Antibody Fv variants against a DUF6894 domain protein

The target is a DUF6894 domain-containing protein from Alphaproteobacteria.

Target sequence: MPLFYFDFTQNDVVNDDTTGQELADLATAKREAVKALAEIAAEEIPRDGKLFLSVTVCDHRRDICFTAKLTFEPS

Starting Fv, with heavy and light chains each numbered sequentially: VH: QVQLVQSGAEVKKPGSSVKVSCKASGGSFIKYIYSWVRQAPGQGLEYLGWILALFGTSKYNEKFKGRVTITADKSTSTAYMELSSLRSEDTAVYYCARERYSLVPGKDDNYWGQGTMVTVSS VL: DVVMTQSPLSLPVTLGQPASISCRSSQSLLDIKGYNELYWFQQRPGQSPRRLIYKGSNRASGVPDRFSGSGSGTDFTLKISRVEAEDVGVYYCMQQLEGRFTFGQGTKLEIK

Computed backbone of the complex, before any changes:
């Protein structure tokens, strides 16, 4: 199964995926990335602050295949 | 405080299966890799595999492929390892451990359960 | 698969003296991002293992500064600057390259 990497950014901090995930195809990797953003957001949305999350999906060569972003800004 | 609490010791007959649980408390369950490691009496550590609940994905040591299944239940924050077709050489202490998958900034941490003795005897 | 080789396998040490444990991998543990995917663990008698060093040289939380990790690529070393009685146990290196985890054989540290 192809290997994908999921680099996450939370606010101004970038986390590099050094493990990788074997998934069926890019379409699956995109769906999992979007699900992961939602699940992380549910845990991280703060009581009184902003949240910026992003995920970058890379293939085994670290070429960017997909990016998704989620912003929470209370007003 | 983070704790990993494993299910109790088991005595099994050859050819049967065992399923060990590892309940995590404190902190996020989905952001960590949960690993399973065993140690036969007087022997070193042997890696079985891991699960990341965020993706529901597992990776196994090739030596155990076909006999080991690692799963997770997000609703109970519990990881499981099932080993089938047990043999006497599977007698060991089985540990779960967690480490942070590189998703979230912060201190790298690693926690181990207390271990579960599985004895396989005829 | 990556083969991890530790030396020595048995290490008797006089209390208060330094100790050094070597770990060599069959291939480079530098990942594509430049991290060394090499980890050190301690297992005291009758206890679960605990991690001492992550990503080659970083001390884990709560680990005394007498422990240090060094090396890169294929050759790594764990050093204890002054061995204490509580350091008795077995020490393991482990690689995590590309999500494949492999332990070394272990090094048993004993006080003479």
């Amino acid at each position: 199964m192809p290997l994908f990497y999921f680099d996450f950014t939370q606010n101004d901090v970038v986390n590099d995926d050094t493990t990788g995930q074997e998934l069926a195809d890019l379409a699956t990797a995109k769906r999992e990335a979007v699900k992961a953003l939602a699940e992380i957001a549910a845990e991280e949305i703060p009581r009184d602050g902003k949240l910026f999350l992003s995920v970058t999906v890379c293939d085994h060569r670290r070429d960017i295949c997909f990016t998704a972003k989620l912003t929470f800004e209370p007003s | 405080q983070v704790q990993l609490v494993q299910s109790g010791a088991e005595v099994k007959k050859p050819g049967s299966s065992v399923k060990v649980s590892c309940k995590a408390s404190g902190g996020s369950f989905i952001k960590y890799i949960y690993s399973w490691v065993r140690q036969a009496p007087g022997q070193g550590l042997e890696y079985l595999g891991w699960i990341l609940a965020l993706f529901g994905t597992s990776k196994y040591n090739e030596k155990f492929k076909g006999r080991v299944t690692i799963t997770a239940d997000k609703s109970t924050s519990t990881a499981y390892m099932e080993l089938s077709s047990l043999r006497s050489e599977d007698t060991a202490v089985y540990y779960c451990a967690r480490e942070r998958y590189s998703l979230v900034p912060g201190k790298d941490d690693n926690y181990w359960g207390q271990g579960t003795m599985v004895t396989v005897s005829s | 698969d990556v083969v991890m080789t530790q030396s020595p396998l048995s290490l008797p040490v006089t209390l208060g003296q330094p100790a050094s444990i070597s770990c060599r991998s069959s291939q480079s543990l530098l990942d594509i991002k430049g991290y060394n995917e090499l980890y050190w663990f301690q297992q005291r008698p009758g206890q679960s293992p605990r991690r001492l060093i992550y990503k080659g040289s970083n001390r884990a939380s709560g680990v005394p500064d007498r422990f240090s990790g060094s090396g890169s690529g294929t050759d790594f070393t764990l050093k204890i600057s002054r061995v204490e009685a509580e350091d008795v146990g077995v020490y393991y290196c482990m690689q995590q390259l590309e999500g494949r985890f492999t332990f070394g054989q272990g090094t048993k540290l004993e006080i003479k």

Every structure and every effect on binding here is computed by a predictive model, and none is measured.

Variant 1. Light E37L is predicted to be strongly advantageous relative to the start. The glutamate hydrogen-bonds to target T18, whereas leucine rests against it, which suggests that this threonine is better met by a nonpolar surface than by a charge. Heavy I33, W50 and S102 gain contacts with target T19, Q21 and N15, respectively, while light D31 leaves T18. This variant becomes the incumbent.

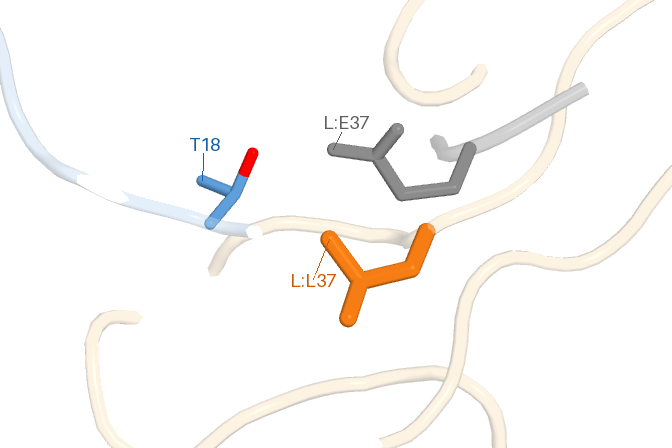
Light E37L beside target T18, with the old side chain gray, the new one orange and target residues blue. Throughout, dashed lines are the polar contacts of just the one model drawn; the description keeps to bonds found in a majority of the models.

Variant 2. Heavy K59Y + light R100Y is predicted to be damaging. In the incumbent, heavy K59 forms a salt bridge with target E22, and light R100 grazes the same residue. Neither tyrosine holds a steady contact. Removing the positive charge around this glutamate is the likely cost, though the share of each mutation is unknown. The incumbent stays.

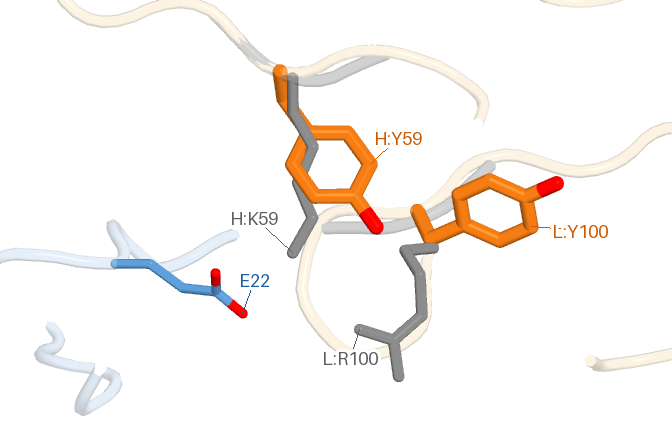
Heavy K59Y + light R100Y, shown with target E22.

Variant 3. For heavy K31N, the predicted effect is damaging. A salt bridge to target E44 gives way to a hydrogen bond to neighboring E43, and heavy Y101 loses touch with target T19. On its own, a short neutral amide seems a poor substitute for lysine against this acidic stretch of helix. Lysine is retained.

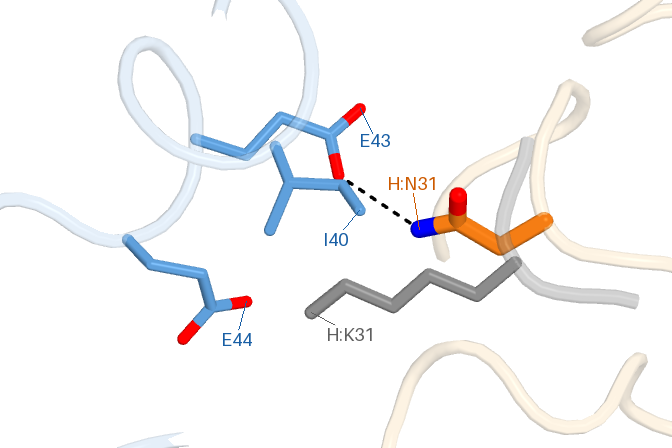
Heavy K31N with target I40, E43 and E44.

Variant 4. Heavy I33D + light G99A is predicted to be severely damaging and is dropped. Both original residues hold target T19, the isoleucine by packing and the glycine through a hydrogen bond between backbones. Aspartate makes no lasting contact, and alanine only brushes T19. Light E98 also leaves target L3. A charge in a packing position, a methyl group hindering close backbone approach, or both could be responsible.

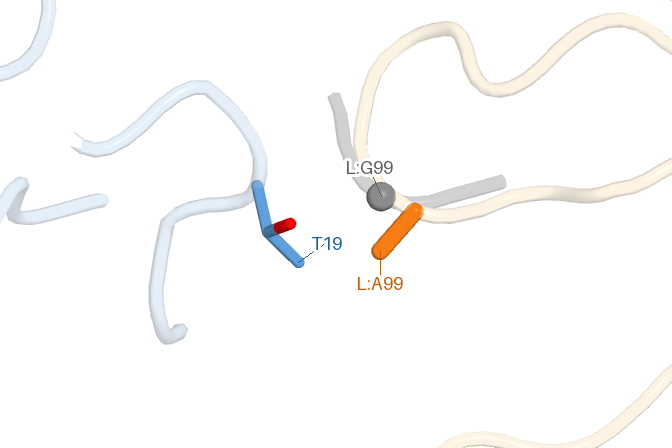
Light G99A next to target T19.

Variant 5. The prediction for heavy F55M + S102R + L103I is damaging. Methionine keeps the ring's contacts with target F6 and Q21 but loses E32 and A36 on the helix. Heavy S102 hydrogen-bonds to the target F6 backbone and lies against N15 and D17, whereas arginine only skims N15 and D16. Isoleucine, like leucine, meets target F8. Poorer fit at heavy 55 or 102 is plausible, but neither is isolated, and none of the mutations is kept.

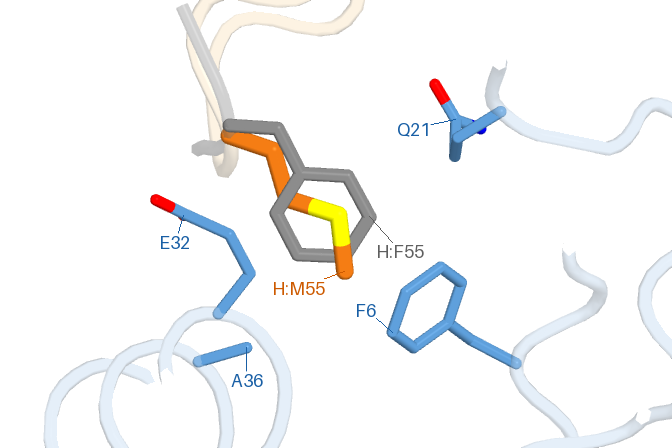
Heavy F55M among target F6, Q21, E32 and A36.

Variant 6. Heavy I33L + F55L is predicted to be tolerated, about level with the incumbent, which stays. Heavy L33 has only a faint hold on target T19, and heavy L55 keeps target F6, Q21 and E32 while losing A36. New packing of heavy T57 against target Q21 and L23 may offset these losses. In this combination, an aromatic ring at heavy 55 appears dispensable.

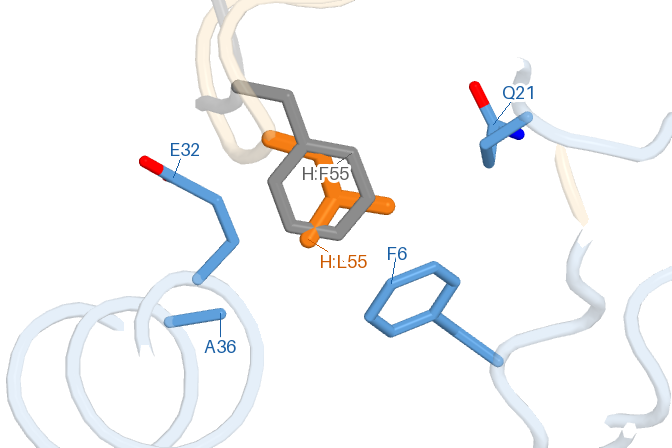
Heavy F55L with target F6, Q21, E32 and A36.

Variant 7. Together, heavy K31H + light K33Q are predicted to be neutral. Histidine trades the salt bridge to target E44 for packing against I40 and a hydrogen bond to E43. Light K33 pairs with target D7 and D16 but sits near the like-charged R62; glutamine gives up those pairs and hydrogen-bonds to R62. Gains and losses may cancel within each site or between them. Neither mutation is carried forward.

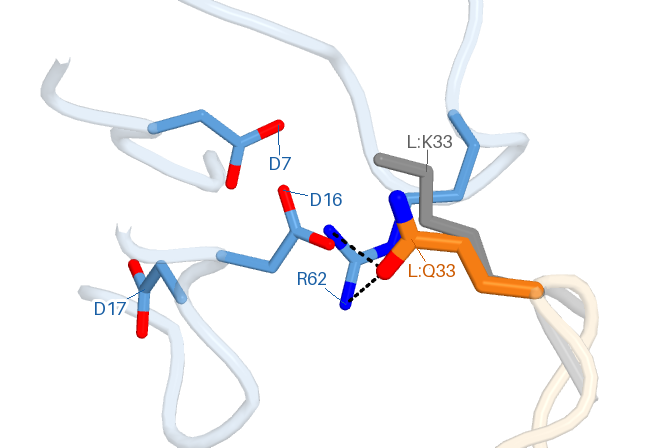
Light K33Q near target D7, D16, D17 and R62.

Variant 8. Heavy S102A is predicted to be tolerated, without displacing the incumbent. Alanine still touches target D17 but loses the serine's contact with N15 and its hydrogen bond to the F6 backbone. The hydroxyl apparently adds little, perhaps because its bond only repays the cost of leaving water.

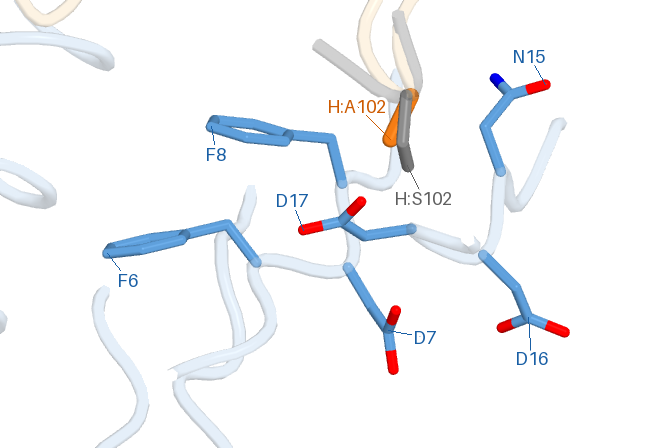
Heavy S102A with target F6 to F8 and N15 to D17.

Variant 9. With heavy S102N, predicted binding is essentially unchanged. Asparagine lies against target N15, D16 and D17, again without the bond to the F6 backbone. The position seems to accept several small side chains, polar or not. Serine remains in the incumbent.

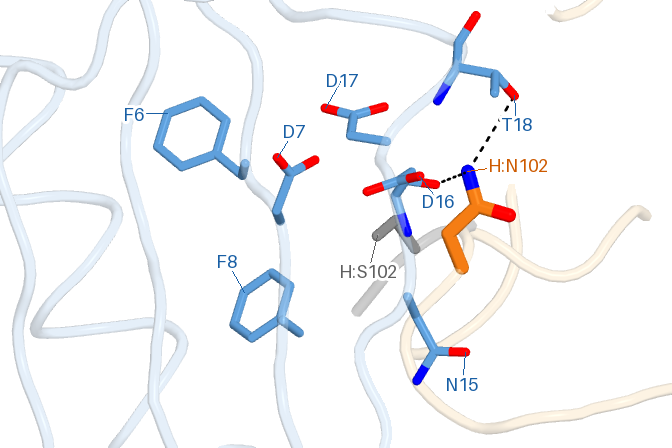
Heavy S102N with target F6 to F8 and N15 to T18.

Variant 10. Heavy L54R + P105K is predicted to be advantageous. Heavy L54 lies against target A36 and E39; arginine keeps A36 and forms a salt bridge with E39. Heavy P105 touches target V13, whereas lysine reaches Q10 and pairs with E44. Heavy L103 and V104 also gain contacts, while heavy S28 and I30 lose theirs on the helix. Matching the helix's negative charge may explain the gain, though neither mutation can take sole credit. Both enter the incumbent.

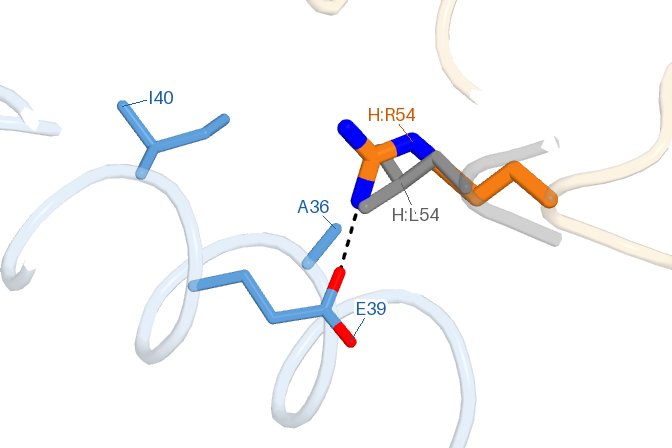
Heavy L54R beside target A36, E39 and I40.

Variant 11. Heavy R54L + S102A + L103P is predicted to be advantageous and becomes the incumbent. The restored leucine gives up the salt bridge to target E39 and packs against F8, A36 and I40. Heavy A102 meets target F8 in place of the serine's F6, N15 and D17. Heavy L103 touches target F6, F8 and V55, whereas proline lies along the strand residues F8, T9, Q10, V13 and N15. Heavy S28 and I30 return to the helix. Better nonpolar packing around target F8 and I40 is a reasonable explanation. Heavy S102A is neutral alone in variant 8, but the contributions here cannot be separated.

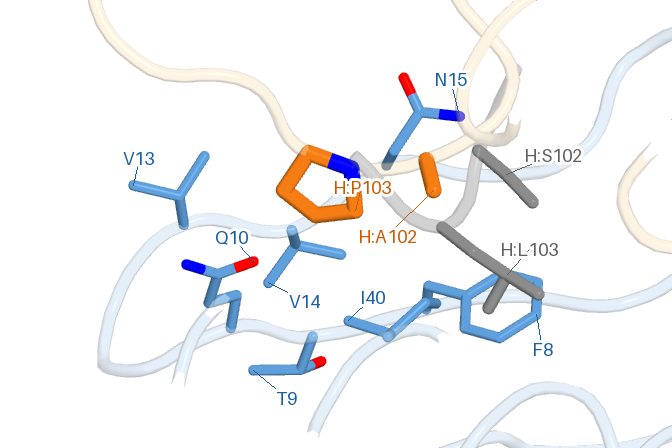
Heavy S102A + L103P with target F8 to Q10, V13 to N15 and I40, the old binder laid onto the new pose.

Variant 12. Heavy K31Y is damaging in the prediction. Tyrosine preserves the lysine's packing against target I40 and E44, but the E44 salt bridge becomes a hydrogen bond and the bond to Q10 disappears. Heavy Y101 also loses target F8 and Q21. As with asparagine, the result suggests that a neutral donor does not by itself replace the charge. The incumbent keeps lysine.

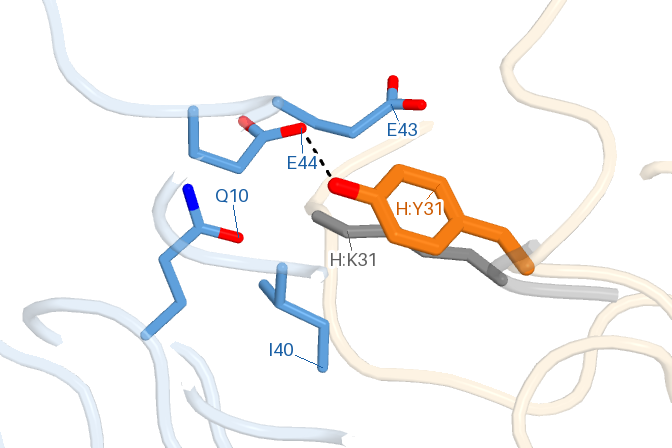
Heavy K31Y with target Q10, I40, E43 and E44.

Variant 13. Heavy A102D + light R100L is predicted to be severely damaging. Aspartate abandons the alanine's contact with target F8 and sits against D16, acid beside acid. Leucine loses the arginine's salt bridge to target E22 and finds no stable partner. Heavy Y101 and P103 shed contacts too, including the Y101 backbone bond to target N15. Charge repulsion and the lost ion pair may both contribute, and the variant is discarded.

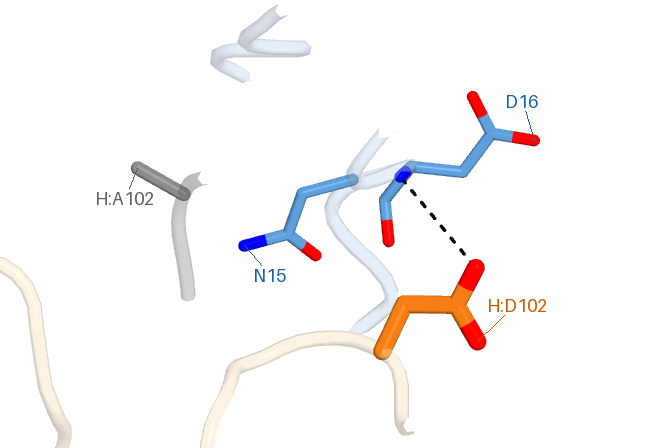
Heavy A102D near target N15 and D16, the old binder laid onto the new pose.

Variant 14. Light K33R is predicted to be tolerated, with no real gain, so lysine stays. Arginine reproduces the salt bridges to target D7 and D16 and the close approach to R62. Either basic side chain seems to strike the same balance of attraction and repulsion.

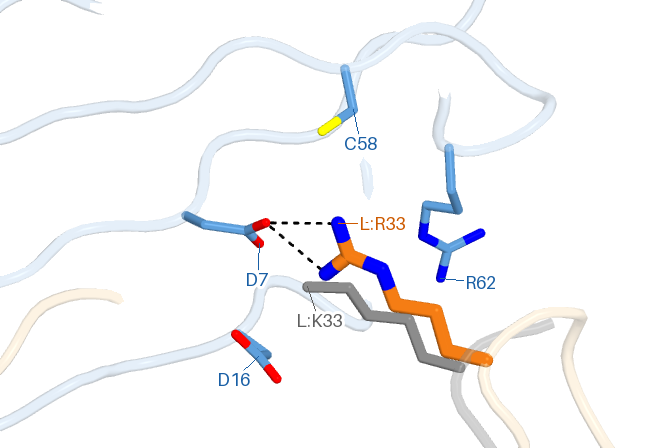
Light K33R among target D7, D16, C58 and R62.

Variant 15. The pair heavy Y101Q + light I32L is predicted to be damaging. The tyrosine packs against target F8, D17 and Q21 and hydrogen-bonds to D17. Glutamine loses these, keeps the backbone bond to target N15 and adds a hydrogen bond to T19, which heavy I33 no longer touches. Light L32 retains target R62 and adds R61. Loss of the tyrosine looks the likelier cause, although it is not tested alone. The incumbent stands.

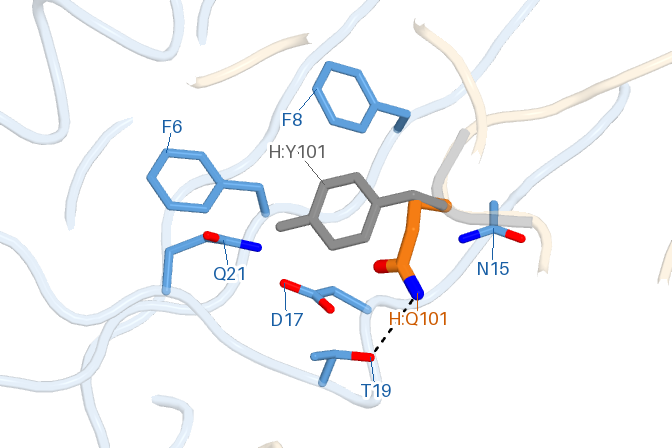
Heavy Y101Q with target F6, F8, N15, D17, T19 and Q21.

Variant 16. For heavy Y101F + P103L, the computed effect is damaging. Phenylalanine keeps the packing against target F8 and D17 and the backbone bond to N15, but loses Q21 and the hydrogen bond to D17. Leucine touches the same strand residues as proline, while heavy L54 shifts from target F8 and I40 to E39. The missing hydroxyl, a less constrained loop, or both could account for the decline. Neither mutation is kept.

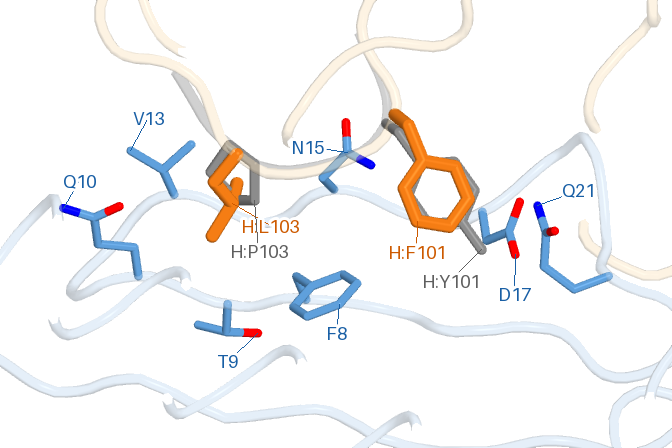
Heavy Y101F + P103L with target F8 to Q10, V13, N15, D17 and Q21.

Variant 17. Heavy K31H + L54Q is predicted to be severely damaging, leaving the incumbent in place. Histidine keeps target I40 and bonds to E43, but loses the lysine's links to Q10 and E44. Glutamine retains only target A36, giving up the leucine's F8 and I40, and heavy I30 and F55 lose packing as well. Since heavy K31H is tolerated in variant 7, suspicion falls on a polar amide facing a hydrophobic patch, although both the background and the partner mutation differ.

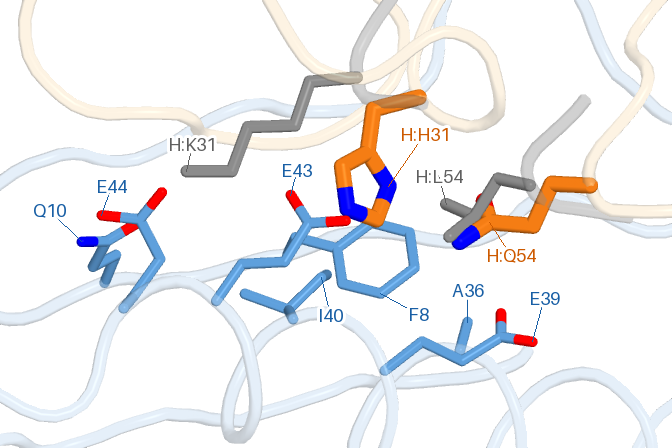
Heavy K31H + L54Q with target F8, Q10, A36, E39, I40, E43 and E44.

The best design overall is variant 11, which is predicted to bind far better than the start. It carries light E37L and heavy S102A + L103P + P105K, with heavy 54 back at leucine. Heavy K105 has no steady target contact in this final model, so its contribution is uncertain.

Final Fv: VH: QVQLVQSGAEVKKPGSSVKVSCKASGGSFIKYIYSWVRQAPGQGLEYLGWILALFGTSKYNEKFKGRVTITADKSTSTAYMELSSLRSEDTAVYYCARERYAPVKGKDDNYWGQGTMVTVSS VL: DVVMTQSPLSLPVTLGQPASISCRSSQSLLDIKGYNLLYWFQQRPGQSPRRLIYKGSNRASGVPDRFSGSGSGTDFTLKISRVEAEDVGVYYCMQQLEGRFTFGQGTKLEIK

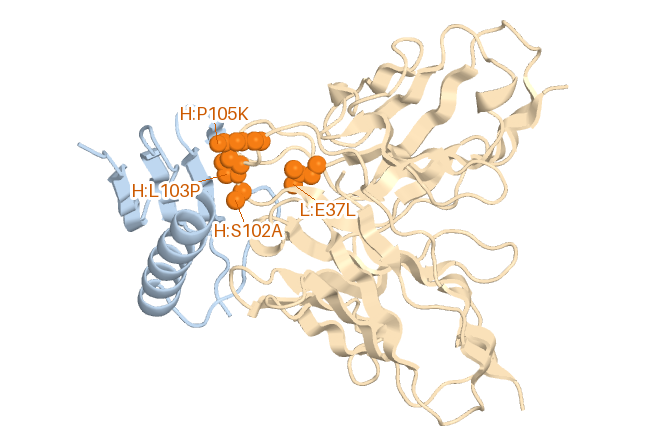
The whole final complex, with the target pale blue, the binder pale orange and side chains that differ from the start as orange spheres.

The predictions favor a binder with a nonpolar center covering target F6, F8, A36 and I40. Leucine at heavy 54 and phenylalanine at heavy 55 supply it, with leucine at 55 tolerated in one combination. Along the target's strands and the adjoining loop, the preferred heavy-chain arrangement is tyrosine at 101, a small uncharged residue at 102 and proline at 103. Target T18 and T19 are best met by leucine at light 37, the clearest single gain, together with an aliphatic residue at heavy 33 and glycine at light 99.

Around this center, the predictions favor basic side chains facing the target's acids: heavy K31 at E44, heavy K59 and light R100 at E22, and lysine or arginine at light 33 for D7 and D16, where nearby target R62 may limit the benefit. They disfavor acidic residues at light 37, heavy 33 and heavy 102, glutamine in place of heavy L54 or Y101, and removal of the positive charges facing target E22 or E44. Apart from light 37 and heavy 31, these cautions rest on combined mutations and are less certain for any one position.